Picture a tryptophan, its broad indole ring set in an early helix of a protein, with a histidine and a phenylalanine one turn along. That protein is our target, a VapC family toxin from a type II toxin-antitoxin system in Sphingomonadales.

Here is the target: MILADSSLWIDHFRKPVPGLLERIESGEIVCHPFVVGELAAGSLHPHHRIILLLRSLRSLNQVSNTDFFDFLEVEELNGRGLGFVDIHLLASIAKTPPAKLWTGDRRLREQAERLGLSFTPD

And here is our starting design, a minibinder of 69 residues: MSESKEEIEETREELEREIQADSKELARLKKEAAEEKDEEKREELKEAIAEIEIRMLLKSRLIKQLANQ

Modelled complex:
């Protein structure tokens, strides 16, 4: 299971991300309610039909507010340049082994690597 | 039951029609991109192509999921 975050989807629409299409076809790519939400809230109108289709992928569960704050504190994620959604994605992945994160954001990838939650394409 | 089966069949047929339309649009855009000499316009065509390719793949995946229900 590989969760592609919003940055990776946006990267793909600007310039194809190697390996993404193959992994969607094989069923390795999962989604997350907050990834869909971020993409739907974006200003890029050409992708609106894709938002409906992304909702059809297998989705990780978002964590509770309690689990979010526990995860944030335990993993020391405050003050590292991560947003609310970034931390939610990591928390959901940590609760869903063997899920890993595929991201185009360097700061998020560094924290995912530190936690052993990063997917590294070949 | 029979209602669920009929709903699945209608959804699958609609997705197949959409893939067919997407395939025709994709072929048209690929031809335009191959003939376009303006680099900026060619990149815009490639972005549209990437969107259609992912859209078609997601629809094909949905059809496979419906067949397994």
């Amino acid at each position: 299971m590989i969760l592609a975050d919003s940055s990776l989807w946006i990267d793909h629409f600007r310039k194809p991300v190697p390996g993404l299409l193959e992994r969607i076809e094989s069923g390795e790519i999962v989604c997350h309610p907050f990834v869909v939400g971020e993409l739907a809230a974006g200003s890029l109108h050409p992708h609106h039909r894709i938002i409906l289709l992304l909702r059809s992928l297998r989705s990780l569960n978002q964590v509770s507010n309690t689990d979010f704050f526990d995860f944030l504190e335990v993993e020391e994620l405050n003050g590292r340049g991560l947003g609310f959604v970034d931390i939610h994605l990591l928390a959901s992945i940590a609760k869903t082994p063997p899920a890993k994160l595929w991201t185009g954001d360097r700061r998020l990838r560094e924290q995912a690597e530190r936690l052993g939650l990063s997917f590294t394409p070949d | 039951m029979s209602e669920s089966k009929e709903e699945i069949e209608e959804t699958r047929e609609e997705l197949e029609r959409e893939i067919q339309a997407d395939s025709k649009e994709l072929a048209r855009l690929k031809k335009e991109a191959a003939e376009e000499k303006d680099e900026e316009k060619r990149e815009e065509l490639k972005e549209a192509i990437a969107e259609i390719e992912i859209r078609m793949l997601l629809k094909s995946r949905l059809i496979k999921q419906l067949a397994n229900q």

Every structure and every shift in binding here is computed, with none measured. A script picks the swaps, and each mutant is built on and compared with the best design so far, which we call the reference. Swaps always refer to the binder.

The binder bearing S60R is predicted to stick to the target better than the starting design. The start cannot be placed on the target reliably, and the new arginine, in the binder's second helix, finds no lasting partner, so the contacts don't explain the gain. We keep R60, and this mutant becomes the reference.

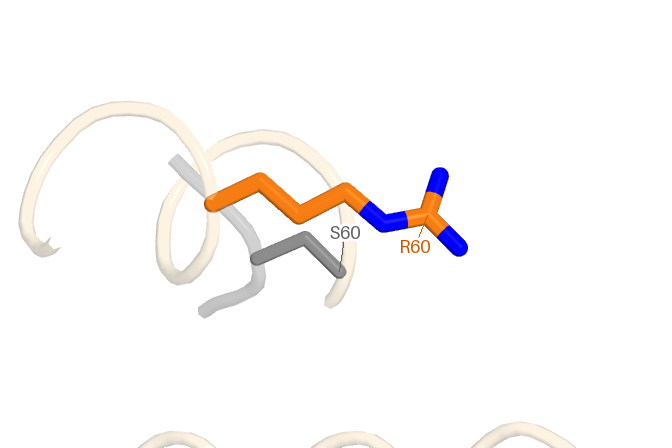
S60R up close, with the old side chain gray and the new one orange; target residues, otherwise blue, are too distant to be drawn. Only one of the repeated predictions is pictured each time, with dashes for its possible hydrogen bonds; the discussion ignores those that don't recur across predictions.

On the matter of D22H/I52D/I54L/L57A, predicted binding improves greatly. Binder positions 22 and 52 stay out of contact. Leucine at 54 keeps the isoleucine's target partners, W9, H12, L21 and I50, and adds F13, while the small alanine at 57 still meets target L21 and E25. Binder R60 now forms a salt bridge with target E25 and binder L58 reaches target I24, although binder E18 loses its bridge to target R49. Perhaps the helix seats more snugly, but we can't credit any single swap. All four go into the new reference.

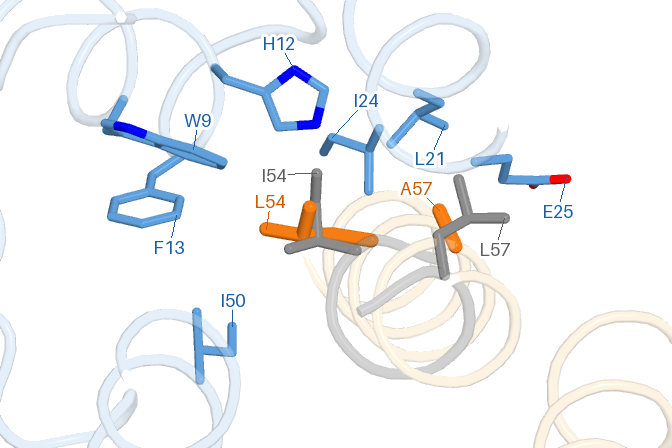
I54L and L57A among target W9, H12, F13, L21, I24, E25 and I50.

When you put A57N into the binder, predicted affinity for the target falls steeply. The alanine rests against target L21 and E25; with asparagine, the binder has no dependable placement at all. A larger, polar side chain probably fits poorly against that leucine. A57 stays.

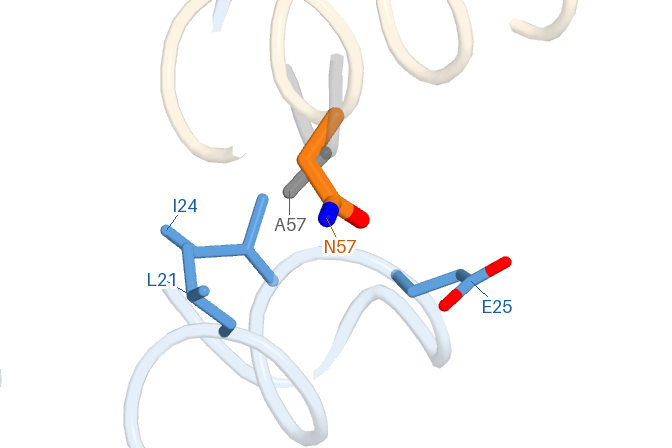
A57N beside target L21, I24 and E25.

The binder bearing E3M/E25S/R55L is expected to hold the target better than the reference. Binder positions 3 and 25, in a loop and the first helix, make no regular contact. Position 55 lies against target R49 and I50 before and after, so leucine plausibly keeps the packing while removing a positive charge from beside another. Binder E47 also gains a hydrogen bond to target H47, and the backbone of binder A50 to target H12. The three swaps carry forward together as our reference.

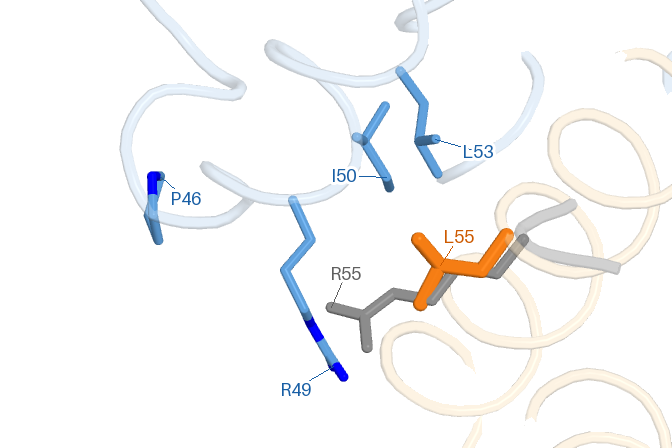
R55L with target P46, R49, I50 and L53.

With E53L/L55E/R61V/Q65S, modelled binding suffers badly. Valine at 61 still touches target I24 but gives up the arginine's hydrogen bonds to the backbone of target E25 and S26. Serine at 65 loses the bond to the backbone of target S56, position 53 lets go of target H12, and position 55 brings a charge against hydrophobic target I50. Any of these could contribute, and we keep none.

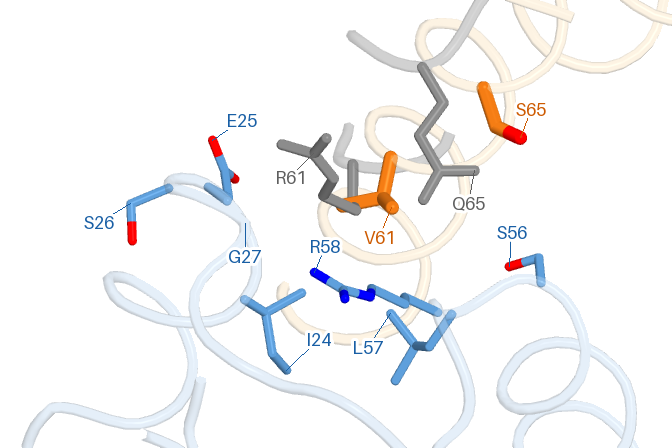
R61V and Q65S facing target I24, E25, S26, G27, S56, L57 and R58.

Put E16K/A50I/R60S into the binder, and computed affinity holds about level. Binder position 16 is out of contact. Isoleucine at 50 reaches target P16 but loses the backbone hydrogen bond to target H12, and serine at 60 drops the salt bridge to target E25. Either those bonds matter little or new packing offsets them. The reference is unchanged.

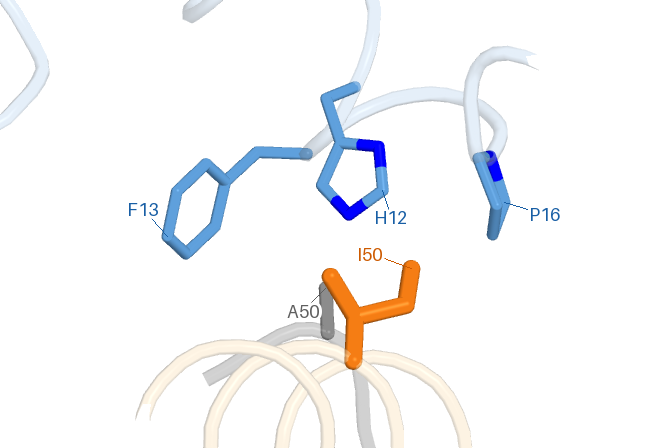
A50I next to target H12, F13 and P16.

The mutant bearing E47A is predicted to stick about as well as the reference. The glutamate leans on target F13 and hydrogen bonds to target H47; alanine does neither, and the bond from binder A50 to target H12 goes too. Contacts can look useful and still, apparently, be dispensable. With no gain, we stay with E47.

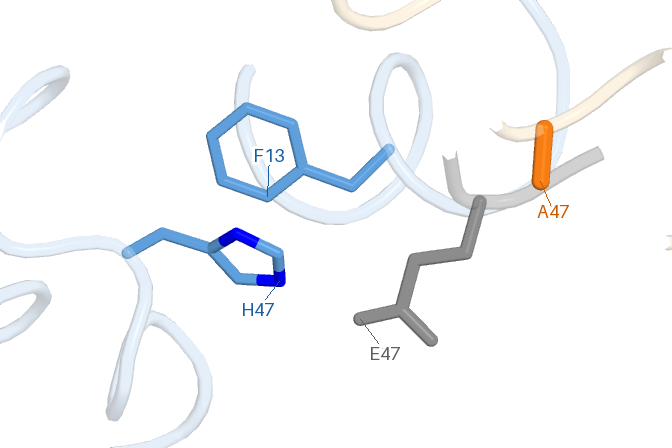
E47A alongside target F13 and H47.

As for E47A/A50I/R60K/R61Q, predicted binding is essentially unaffected. Position 47 disengages again, isoleucine at 50 trades target H12 for P16, and lysine preserves the salt bridge to target E25. Glutamine at 61 hydrogen bonds to the target backbone at I29 in place of E25 and S26, which may compensate in this combination. The reference stands.

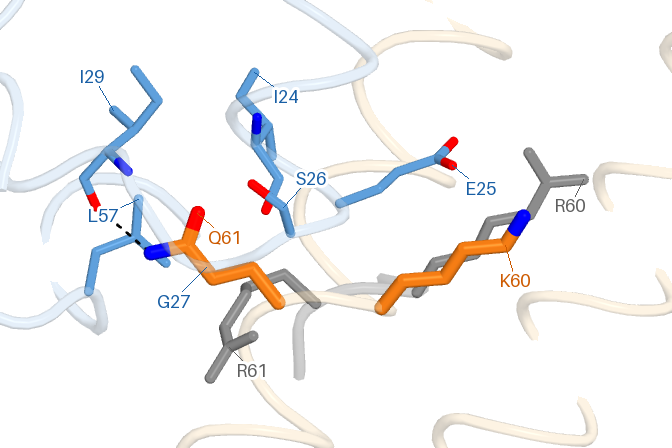
R61Q and R60K near target I24, E25, S26, G27, I29 and L57.

When you introduce E47Q/A50P/E53N/L54T, expected affinity drops a long way. Threonine at 54 hydrogen bonds to target H12 but no longer meets target W9, probably a poor exchange in an aromatic pocket. Proline at 50, which may distort the helix, leaves target H12 and F13 for P16. Binder positions 47 and 53 lose contacts as well, so the cause can't be isolated. We discard the set.

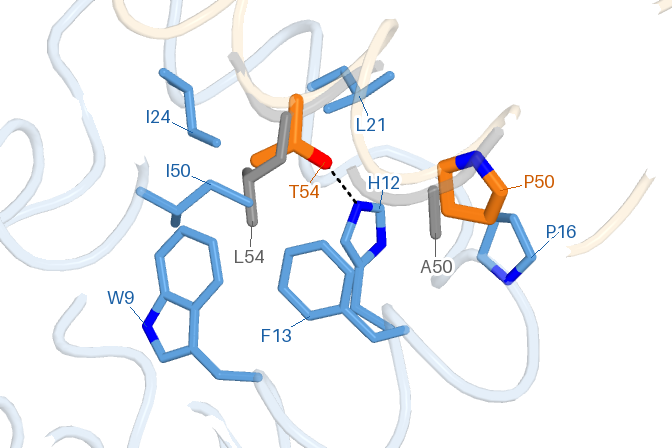
L54T and A50P amid target W9, H12, F13, P16, L21, I24 and I50.

The binder bearing R61V alone is modelled as gripping the target less well than the reference. Arginine stretches along target I24, E25 and G27 and donates hydrogen bonds to the backbone there. Valine only grazes that stretch, and its short side chain has no donor, which likely accounts for the loss. R61 stays.

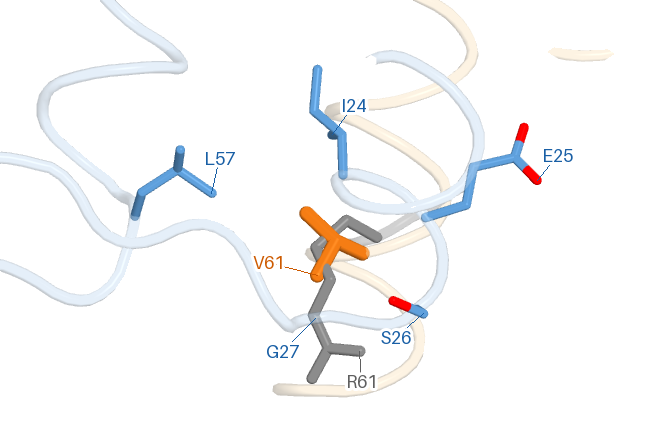
R61V with target I24, E25, S26, G27 and L57.

On the matter of H22T, computed binding hardly moves. This histidine in the binder's first helix only brushes target R49, and threonine has no persistent contact. Binder E18 regains its salt bridge with target R49 while binder E47 and A50 lose their hydrogen bonds, to no evident net effect. We keep H22.

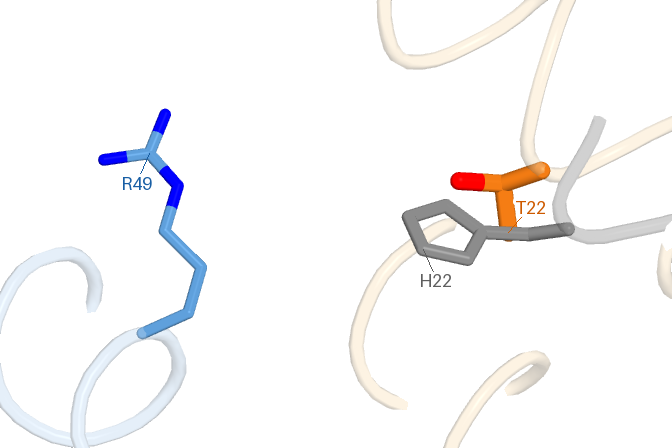
H22T and target R49.

When you put E13A/E51V/R61Q into the binder, predicted affinity falls. Binder position 13 has no target partner, but binder E51 hydrogen bonds to target H47 and pairs with the positive charge of target R49, and valine can do neither. Glutamine at 61 bonds to the target backbone at G27 instead of E25 and S26. Both interface swaps are plausible causes, and the reference remains.

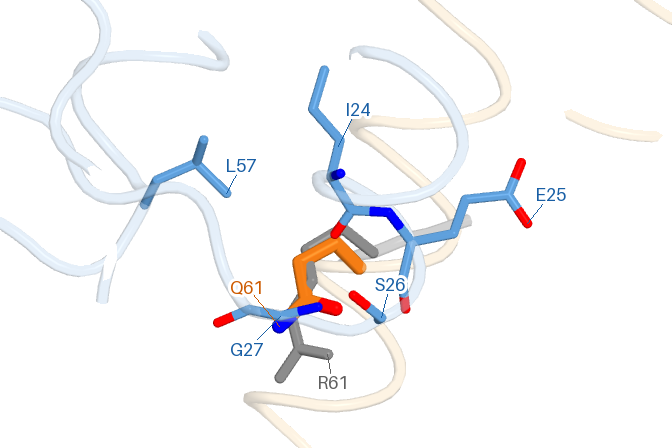
R61Q against target I24, E25, S26, G27 and L57.

The binder carrying E53R/L54V/R61K is predicted to stick far worse than the reference. Arginine at 53 and the shorter valine at 54 both lose target H12, although the valine still meets target W9, F13 and I50. Lysine at 61 keeps the charge but lacks the arginine's bonds to the target backbone. A new salt bridge from binder K64 to target E25 doesn't rescue the mutant, and we set it aside.

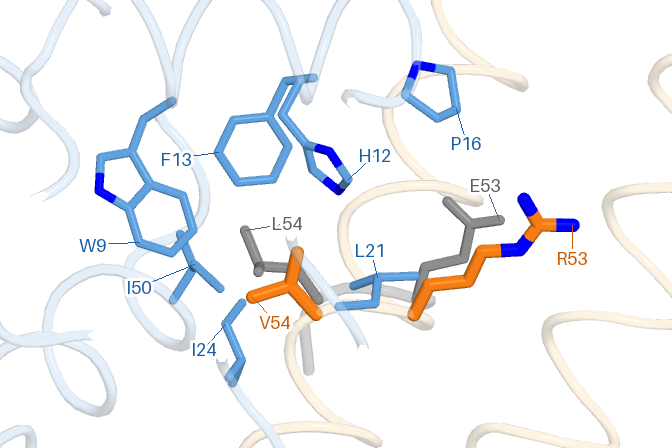
L54V and E53R among target W9, H12, F13, P16, L21, I24 and I50.

With R61Q by itself, modelled binding suffers. Glutamine lies against target I24, G27 and L57 and bonds to the backbone of G27, yet this seems an inadequate substitute for the arginine's bonds to target E25 and S26. That suggests its companion swaps in E47A/A50I/R60K/R61Q make up a deficit. We keep the arginine.

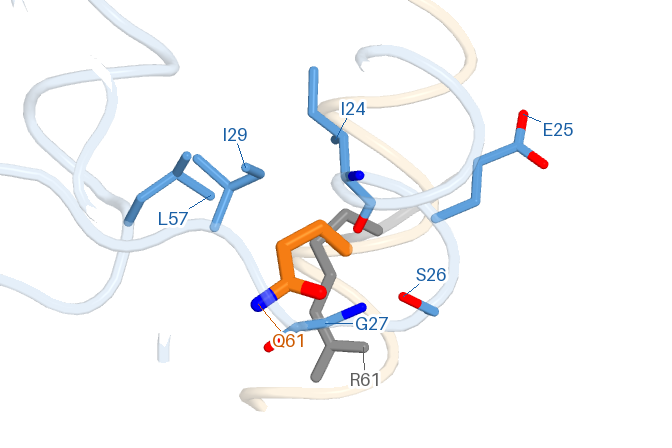
R61Q beside target I24, E25, S26, G27, I29 and L57.

Bring in E53S/K59V/L62Y, and expected affinity declines. Serine at 53 loses target H12 and scarcely reaches target L21, both of which the longer glutamate rests on. Valine at 59 keeps the contact with target L53, and tyrosine at 62 settles onto target S56. Lost packing at binder position 53 is a reasonable suspect, though it isn't tested alone. Nothing carries forward.

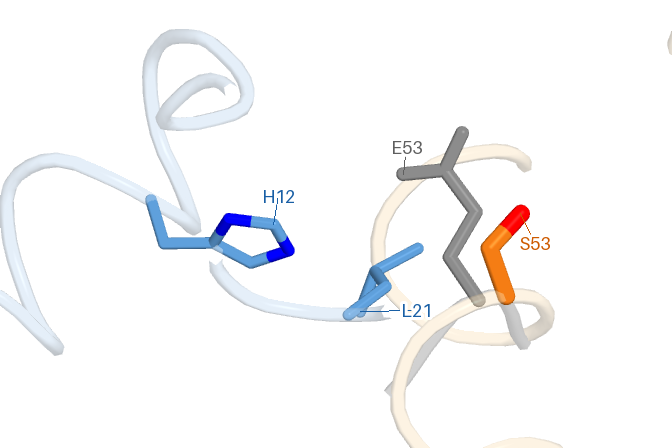
E53S next to target H12 and L21.

The binder bearing E47A/E51D/R61Q is computed to hold the target more weakly than the reference. Alanine at 47 disengages, and aspartate at 51, with the same charge but a carbon shorter, loses the hydrogen bond to target H47 and the salt bridge to target R49. Glutamine at 61 makes no backbone bond here. Since R61Q is costly on its own, we can't say how much E51D adds. The reference stays.

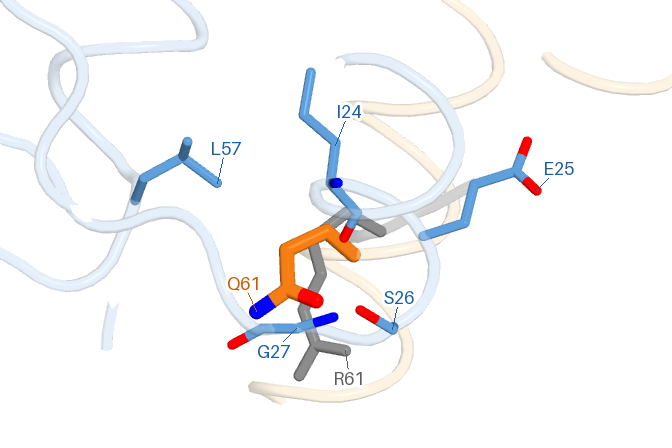
R61Q facing target I24, E25, S26, G27 and L57.

As for E47H/E51S/E53P, predicted binding weakens. The binder's new histidine finds no partner, serine at 51 gives up the polar links to target H47 and R49, and proline at 53 slips off target H12 and only skims L21. Proline also lacks the backbone NH that a helix uses, so the binder's shape may be affected. We leave these swaps behind.

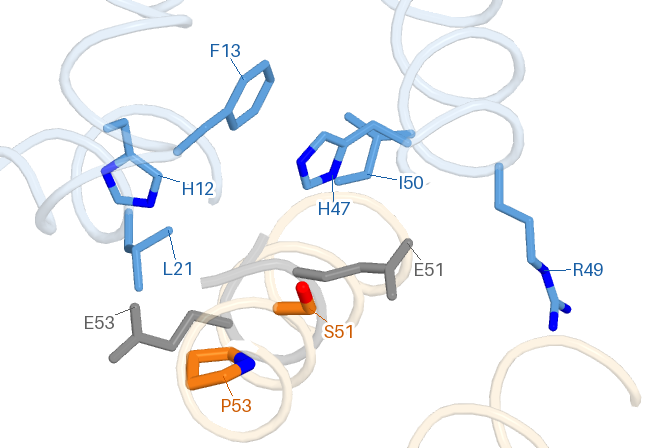
E51S and E53P with target H12, F13, L21, H47, R49 and I50.

When you put E47I/L54G/R61W/L62M into the binder, modelled affinity plunges. No trustworthy arrangement of the complex emerges, so we can reason only from the old contacts. Glycine removes the side chain that sits among target W9, H12, F13 and I50, and bulky tryptophan is unlikely to reproduce the arginine's bonds to the target backbone. We stay with the reference.

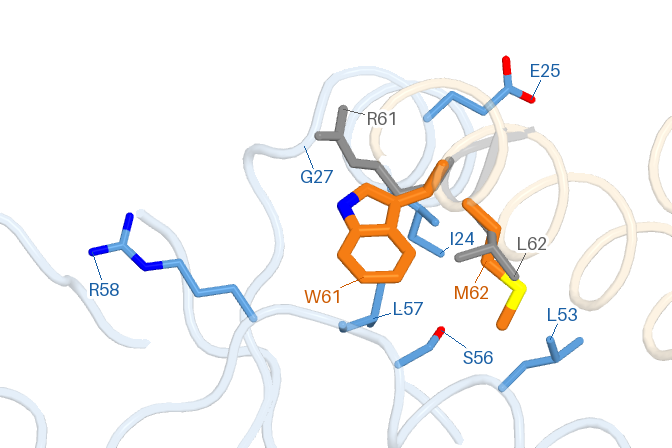
R61W and L62M, laid onto the reference's pose, near target I24, E25, G27, L53, S56, L57 and R58.

The binder bearing A50H/E51N/L55Y is predicted to stick much worse than the reference. Histidine at 50 bonds to the backbone of target H12 but leaves F13. Neutral asparagine at 51 loses the salt bridge to target R49 and the hydrogen bond to target H47, and tyrosine at 55 shifts from target I50 to target L53. Lost polar pairing and added bulk may both count. These swaps are dropped.

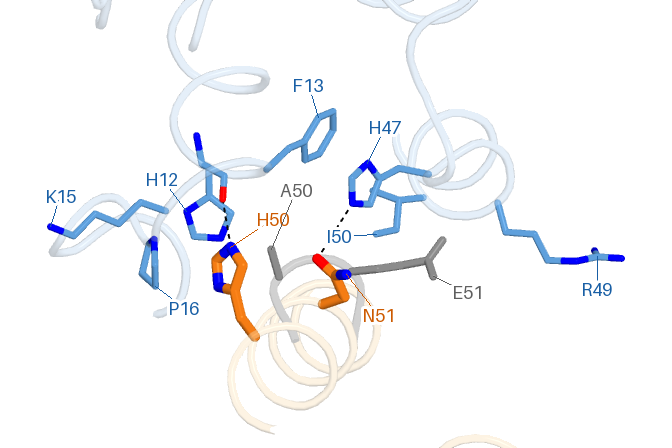
A50H and E51N amid target H12, F13, K15, P16, H47, R49 and I50.

So our best design overall combines S60R, D22H/I52D/I54L/L57A and E3M/E25S/R55L. It is predicted to bind far better than the start, through a confidently modelled interface along its second helix.

Here is its sequence: MSMSKEEIEETREELEREIQAHSKSLARLKKEAAEEKDEEKREELKEAIAEDELLMALKRRLIKQLANQ

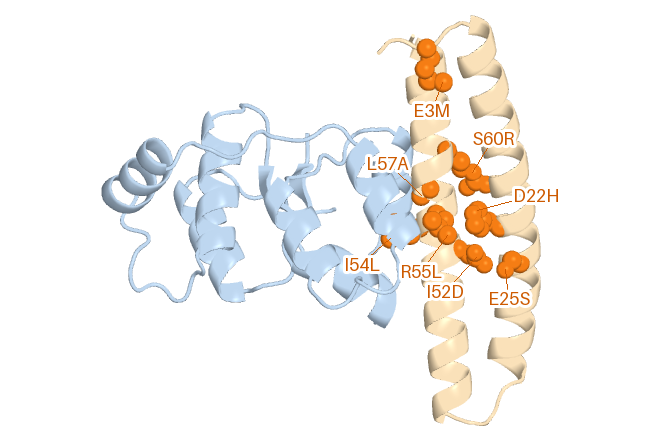
The whole final complex, with the target pale blue, the binder pale orange and the side chains that differ from the start as orange spheres.

What does this target want from a binder? The predictions favor a helix with a hydrophobic middle: leucine at 54 against target W9, H12, F13 and I50, leucine at 55 beside target R49 and I50, and a small alanine at 57 against target L21, I24 and E25. Binder L58, never varied, covers target I24, L53, L54 and L57.

Around that middle they favor long polar side chains. The clearest case is arginine at 61, bonding to the backbone of target E25 and S26. Glutamate at 51 pairs with target H47 and R49, glutamate at 53 lies on target H12 and L21, and glutamine at 65 reaches the backbone of target S56, though these, like binder positions 54 and 55, are only ever changed in groups. Binder positions 22 and 47 tolerate the single swaps tried, and 50 and 60 have some latitude in combination.

The predictions go against asparagine at 57, and against valine or glutamine as a lone swap at 61. Less certainly, they discourage a smaller or polar residue at 54, shorter side chains at 51 and 53, and proline within the binding helix.